# Reading a nanobody interface, one edit at a time

The starting design is a 123-residue nanobody modelled against a largely helical face of an SGNH hydrolase-type esterase domain-containing protein from Eubacteriales. Nothing here is measured in a lab: the structures are predicted, and each effect is judged by a computed score.

Target: MYRELLQSGIQVKIIGDSIAAGCGSSDDDRSGPVILTVGGRDHKEQLGKKCWASLFGAYVRGLYPASRVVNRSCCGLDSTQLRENIRQFTEEKDRLVLLMIGSNDRRLEDGPKRLKENVKYLLDYFNRKNKSVLLMSYPPTAEAHESRSDLFFQMAEVDRILGEAAASRYVPFLSHYKLLLSYYREQGITVEEMMMAGNGIRDGLYPPDLVHHLIFEQIVRMVEN

Starting binder: EVQLVESGGGVVQPGGSLRLSCAASGFTGSFLASYWYRQAAGIERELIAAIFYLGYPYYVDSVKGRFTISRDNSENTMYLQMNSLRAEDTGLYYCARLPLDLKTGRIADEPIWGQGTLVTVSS

Modelled complex:
Amino acid sequence: MYRELLQSGIQVKIIGDSIAAGCGSSDDDRSGPVILTVGGRDHKEQLGKKCWASLFGAYVRGLYPASRVVNRSCCGLDSTQLRENIRQFTEEKDRLVLLMIGSNDRRLEDGPKRLKENVKYLLDYFNRKNKSVLLMSYPPTAEAHESRSDLFFQMAEVDRILGEAAASRYVPFLSHYKLLLSYYREQGITVEEMMMAGNGIRDGLYPPDLVHHLIFEQIVRMVEN
Amino acid sequence: EVQLVESGGGVVQPGGSLRLSCAASGFTGSFLASYWYRQAAGIERELIAAIFYLGYPYYVDSVKGRFTISRDNSENTMYLQMNSLRAEDTGLYYCARLPLDLKTGRIADEPIWGQGTLVTVSS
């Protein structure tokens, strides 16, 4: 429950990878200013309005004008890179961190072990800095993506690892994975229908506009309850 | 052409109730989100309630507990049930709905707006 915190006037930090950076949205525009340099690579601000992080930013600007949302997400970021560079992603004035990490760890043979260790470290780091964290998993991905030979483990296991880490540290966990699977089942909708629809990128990983909005809706539910 | 038509406005005494309706005509798609806005004299239009795709309702503090946003299962009509009305609730009420193309997953750039319906709360 973050309603009172947002009313008081805080900075919210979004930290994540390509999905938090806005990949898959129909107005994806990463031509903004450089926001981070990680491993010698510059990452630019999202100027599009339809990804979940931009939707949440607009929501906060409209309803909690004393608060601000700052997105510091990098395409391709894994949990090891985040841990090693955490000071670049955060500021002293950040009070609430929305954290979505672990998708890119799936490309690493020892990824499950690394993700488990790194997320626990990150949660401990934020706790020591007196920052509230909402840890989030990912929407379910289409079979075409899940079956790729360069993945050593799947999004279901990312969700499980994040959930267990959050529970071990008494951190709120928002499972986009489980909630959207449950919603799709209730509505008779397949993951394929939701993740393979849309224009542009139809790789089964990057969410189209509707799924970005569903991520946003679930975050708003968490904030307002 | 797609039109939103509000109805249910009128004059009511303090403590009374009104139910506003917002019907969509000429539209066969879906809506991602639906909103009620209020505009009092001399004030800019303000969001007061929303209902999102997953069915979660949202309210500003001044109406929470008194107003209820809902939509029918066909998603052709949405409603605002207004209870315990106060003089400060007087104003022009607008519905707005954001179209969604389910085939492409694309969300429209701009919502569709109704013309507004007047609510007057006076003793």
């Amino acid at each position: 429950m973050y309603r009172e915190l947002l009313q008081s006037g805080i900075q919210v930090k979004i930290i994540g990878d390509s999905i938090a950076a806005g990949c898959g949205s129909s107005d994806d525009d990463r031509s903004g200013p450089v926001i981070l340099t990680v491993g010698g690579r510059d990452h630019k601000e999202q100027l599009g309005k339809k990804c979940w992080a931009s939707l949440f930013g607009a929501y906060v600007r409209g309803l909690y004008p004393a608060s601000r949302v700052v997105n510091r997400s990098c395409c391709g970021l894994d949990s090891t890179q985040l841990r090693e560079n955490i000071r670049q992603f955060t500021e002293e004035k950040d009070r609430l961190v929305l954290l979505m990490i672990g998708s890119n760890d799936r490309r690493l043979e020892d990824g499950p072990k690394r993700l488990k260790e790194n997320v626990k470290y990150l949660l401990d780091y934020f706790n020591r800095k007196n920052k509230s964290v909402l840890l989030m998993s990912y929407p379910p991905t289409a079979e075409a993506h899940e079956s790729r030979s360069d993945l050593f483990f799947q999004m279901a296991e990312v969700d499980r690892i994040l959930g267990e880490a959050a529970a071990s540290r008494y951190v709120p966990f928002l499972s986009h994975y489980k909630l959207l699977l449950s919603y799709y089942r209730e509505q008779g909708i397949t993951v394929e229908e939701m993740m393979m629809a849309g224009n542009g990128i139809r790789d089964g990983l990057y969410p189209p506009d509707l799924v970005h909005h569903l991520i946003f809706e679930q975050i708003v539910r968490m904030v307002e309850n | 052409e797609v039109q939103l038509v509000e109805s249910g406005g009128g004059v009511v005494q303090p403590g009374g109730s009104l139910r506003l309706s917002c019907a969509a005509s000429g539209f066969t798609g879906s809506f991602l989100a639906s909103y009620w806005y209020r505009q009092a004299a001399g004030i800019e239009r303000e969001l007061i309630a929303a209902i999102f795709y997953l069915g979660y309702p949202y309210y500003v503090d001044s109406v929470k507990g008194r107003f209820t946003i809902s939509r029918d299962n066909s998603e052709n009509t949405m409603y605002l049930q207004m209870n315990s009305l106060r003089a400060e609730d007087t104003g022009l009420y607008y519905c707005a709905r954001l179209p969604l193309d389910l085939k492409t997953g694309r969300i429209a750039d701009e919502p569709i707006w109704g013309q507004g319906t007047l609510v007057t709360v006076s003793s």

Numbering runs sequentially along each chain, not by an antibody scheme. The binder's CDR2 loop lies against target residues including L214, F216 and E217, while CDR1 meets target H213. CDR3 reaches target K50, D209 and L210, and framework residue D61 forms a salt bridge with target R3. Each variant edits the running best, initially this design.

## Y58K

Q: Binder Y58, in CDR2, rests against target L63 and E224. What does lysine do here?

A: Predicted affinity is far lower, and the edit is dropped. The variant cannot be placed reliably on the target, so its contacts are unknown. A charge may be poorly tolerated beside target L63.

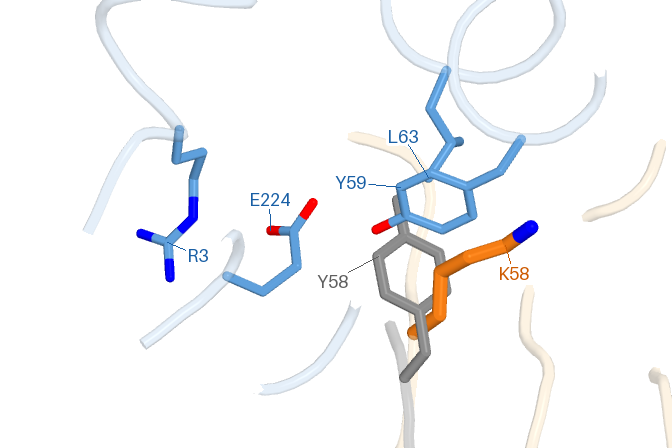
Y58K with target R3, Y59, L63 and E224, showing the old side chain in gray, the new in orange and target residues in blue. Each close-up shows one of several predicted models, with close polar atoms joined by dashes; the text counts only contacts that most of the models share.

## Y53V

Q: Binder Y53, in CDR2, touches target L210 and L214, and its backbone hydrogen-bonds to target E217. How does valine compare?

A: Predicted affinity is about the same, so tyrosine stays. Valine keeps the backbone bond and packs against target Y183 instead. Elsewhere, binder Y58 loses target E224, and binder D61 loses target R3 and Q7, apparently at little net cost.

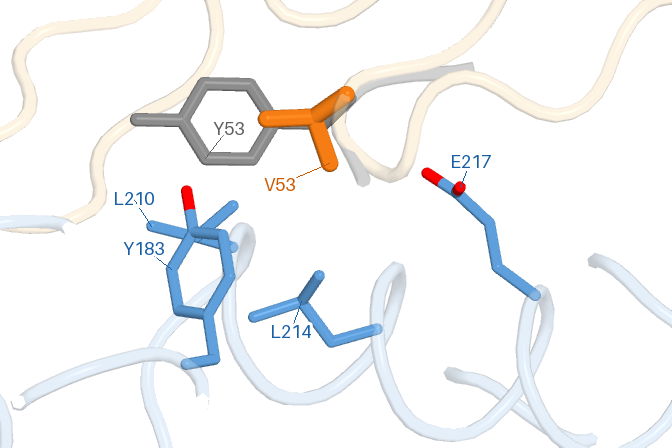
Y53V with target Y183, L210, L214 and E217.

## G105I

Q: Binder G105, in CDR3, shares a backbone hydrogen bond with target L210. What happens with isoleucine?

A: The score hardly moves, and glycine remains. Isoleucine meets target A197, P208 and L210 but lacks the hydrogen bond, so gain and loss may cancel.

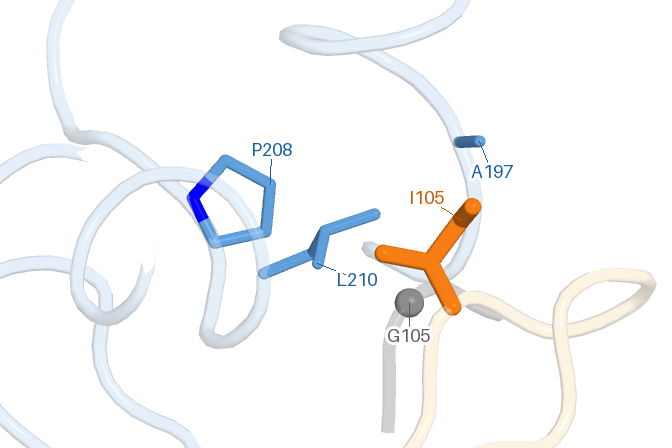
G105I with target A197, P208 and L210.

## L32F

Q: Binder L32, in CDR1, leans on target H213. How does phenylalanine fare?

A: The variant is predicted to bind far more weakly and is set aside. No dependable pose emerges, so crowding of the target helix by the larger ring is only a possible explanation.

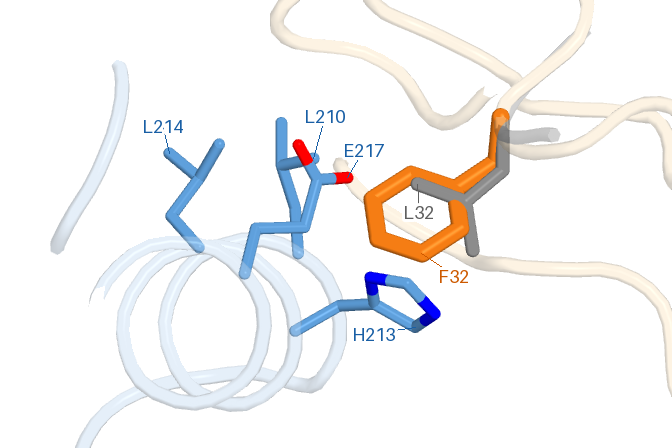
L32F with target L210, H213, L214 and E217.

## Y58I

Q: What if binder Y58, still against target L63 and E224, becomes isoleucine?

A: This variant is predicted to bind far more tightly and becomes the running best. Isoleucine packs against target V220. A compact, branched hydrocarbon probably suits this partly nonpolar patch better than a long phenol or a charged amine.

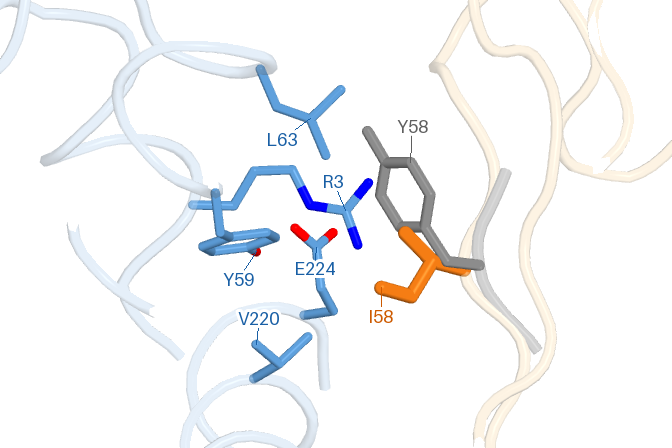
Y58I with target R3, Y59, L63, V220 and E224.

## Y53F

Q: Binder Y53 now touches target Y183, L210 and L214. What does removing its hydroxyl to give phenylalanine do?

A: Affinity is expected to stay about level, and the edit is not kept. The ring retains target Y183 and L214, and the backbone still bonds to target E217, which binder Y56 now also touches. The hydroxyl seems dispensable.

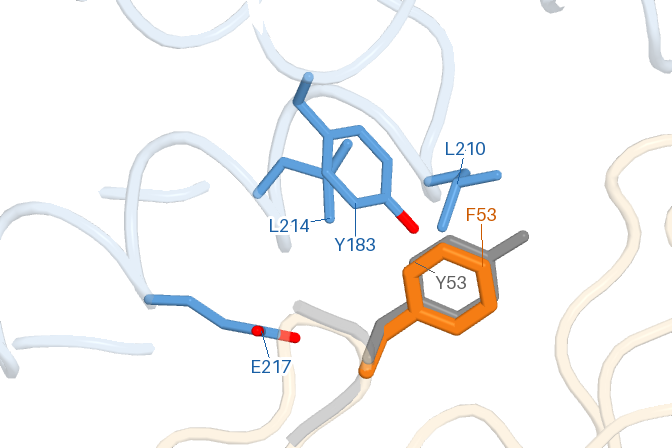
Y53F with target Y183, L210, L214 and E217.

## F52H

Q: Binder F52, in CDR2, lies across target H213, F216 and E217. What is the effect of histidine?

A: The edit is expected to reduce affinity sharply, so phenylalanine stays. Histidine touches the same residues, while binder D61 loses its hydrogen bond to target Q7. These contacts hardly explain so large a drop, though burying a more polar ring may be costly.

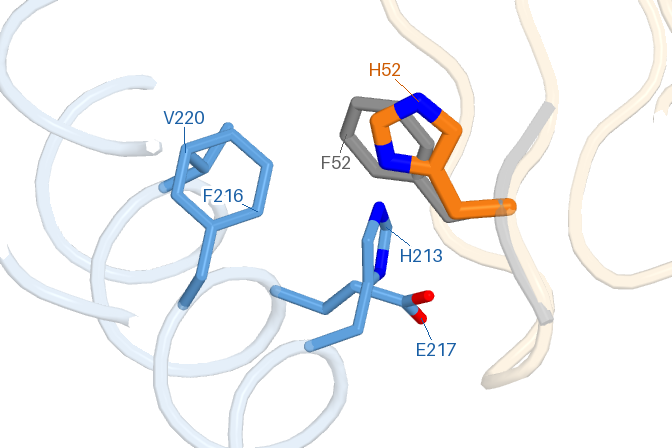
F52H with target H213, F216, E217 and V220.

## L32S

Q: Binder L32 still sits against target H213. What happens with serine?

A: Predicted affinity is higher, and L32S joins Y58I in the running best. Serine only grazes target H213 and E217, and binder I58 shifts from target V220 to Y59. Together with the phenylalanine result, this suggests that less bulk here lets the binder settle more comfortably.

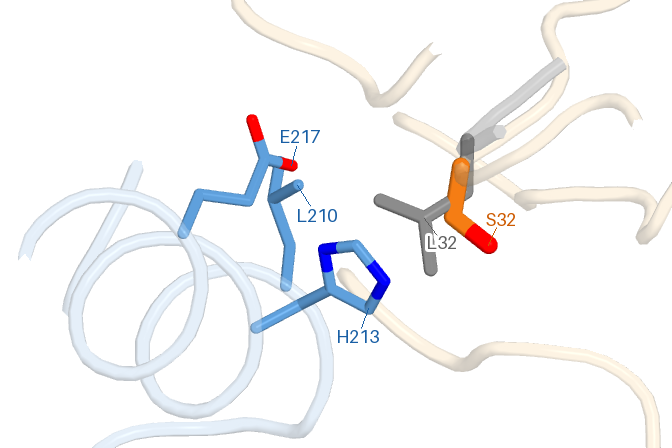
L32S with target L210, H213 and E217.

## I58A

Q: Binder I58 now rests on target Y59. How does alanine compare?

A: It is far inferior by the score, and isoleucine stays. Alanine touches target E224 instead. New contacts form with target H213 and G62, but binder F52, Y53 and Y56 lose their packing against target H213, Y183 and E224, respectively. A methyl group is probably too small to fill the patch.

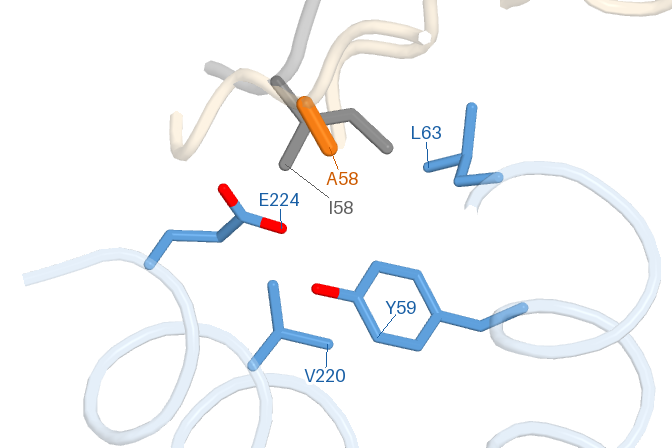
I58A with target Y59, L63, V220 and E224.

## T104Y

Q: Binder T104, in CDR3, lightly brushes target A197, G198, N199 and P208. What does tyrosine change?

A: Predicted binding is essentially unchanged, so threonine remains. Tyrosine packs against target G198, but this loop may offer too little surface to reward a large ring.

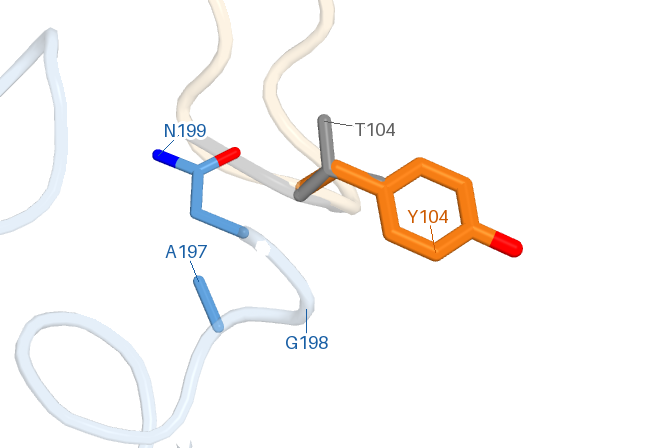
T104Y with target A197, G198 and N199.

## I107N

Q: Binder I107, in CDR3, packs against target D209 and H213, with backbone hydrogen bonds to target K50 and D209. How does asparagine fare?

A: The variant is predicted to bind more weakly and is dropped. The backbone bonds survive, but the side chain loses target H213. Binder S32 picks up that histidine, while binder Y53 loses target Y183. Isoleucine's nonpolar cover over the histidine ring likely matters.

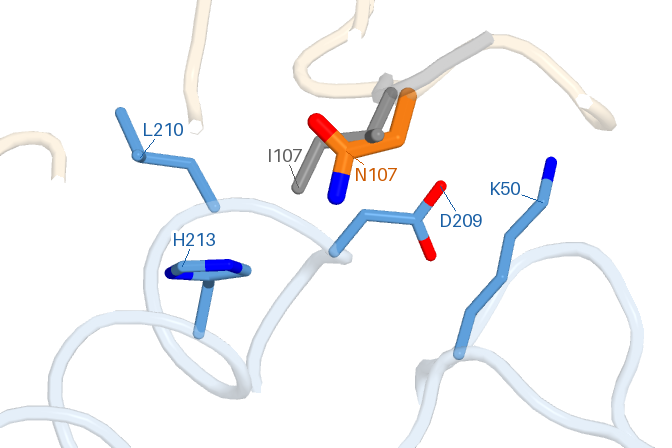
I107N with target K50, D209, L210 and H213.

## Y56T

Q: Binder Y56, in CDR2, lies against target R221 and E224 and hydrogen-bonds to target N225. What does threonine do?

A: The edit is expected to enhance affinity and enters the running best. Threonine packs against and hydrogen-bonds to target E217 and R221, and its backbone also bonds to E217. Binder L54 and S32 gain backbone bonds to target R221 and H213, respectively, though binder Y53 loses target Y183. The shorter side chain plausibly lets CDR2 approach the helix, with its hydroxyl serving both charged partners.

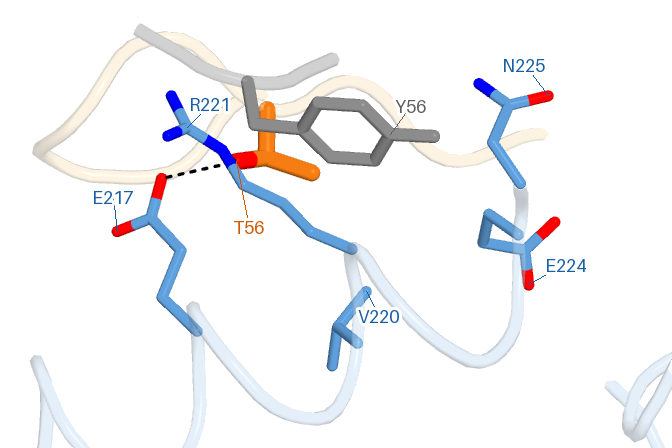
Y56T with target E217, V220, R221, E224 and N225.

## Y53Q

Q: Binder Y53 touches target L210 and L214 and keeps its backbone bond to target E217. What about glutamine?

A: The two designs are comparable by the score, so tyrosine stays. Glutamine preserves the backbone bond, contacts target L214 and Y183, and hydrogen-bonds to the latter. Binder R106 gains a salt bridge to target D209, while binder I58 loses a contact with target E224. The backbone may matter more than the side chain here.

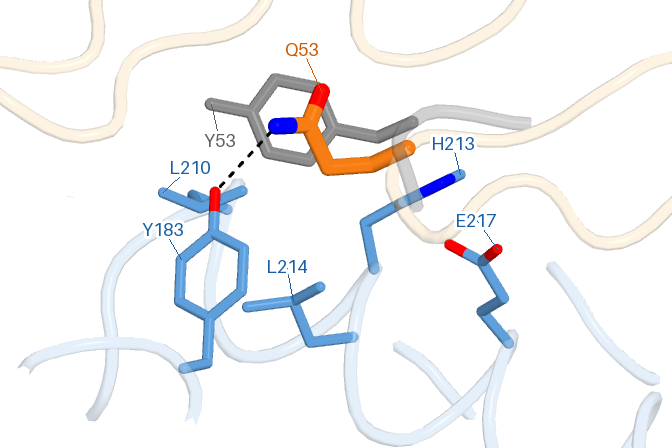
Y53Q with target Y183, L210, H213, L214 and E217.

## R106L

Q: Binder R106, in CDR3, rests against target S26. What follows from a leucine?

A: Little changes in predicted affinity, and arginine remains. Leucine only skims target S26, N199 and D209, suggesting that neither side chain contributes much.

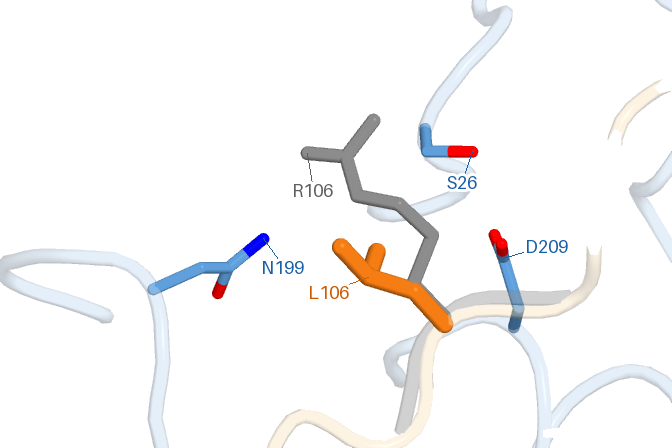
R106L with target S26, N199 and D209.

## The final design

The overall best carries L32S/Y56T/Y58I. It is predicted to bind far more tightly than the start, and its interface is modelled with confidence.

Final binder: EVQLVESGGGVVQPGGSLRLSCAASGFTGSFSASYWYRQAAGIERELIAAIFYLGTPIYVDSVKGRFTISRDNSENTMYLQMNSLRAEDTGLYYCARLPLDLKTGRIADEPIWGQGTLVTVSS

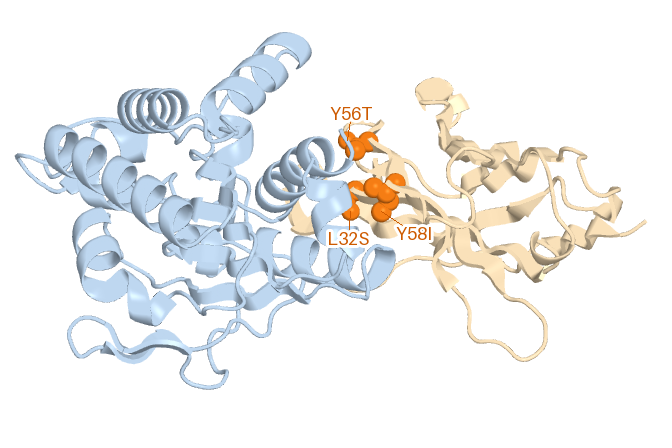
The final complex, with the target in pale blue, the binder in pale orange and the L32S/Y56T/Y58I side chains as orange spheres.

## What this target wants

The predictions favor a binder whose CDR2 fits closely along the target helix bearing H213, E217 and R221. On the binder, they favor phenylalanine at 52, a short hydrogen-bonding threonine at 56, and a medium-sized, nonpolar isoleucine at 58, which ends up against target Y59, L63 and E224. Beyond CDR2, they prefer a small serine at 32 and isoleucine at 107, both beside target H213.

Backbone hydrogen bonds from binder positions 53 to 56 converge on target E217, and binder D61, K64 and D109 form salt bridges with target R3, E224 and K50, respectively, although no variant isolates their worth. Binder positions 53, 104, 105 and 106 accept the edits tried without a clear predicted gain.

The predictions disfavor added bulk at binder position 32, polar replacements at 52 and 107, and either a positive charge or a very small side chain at 58.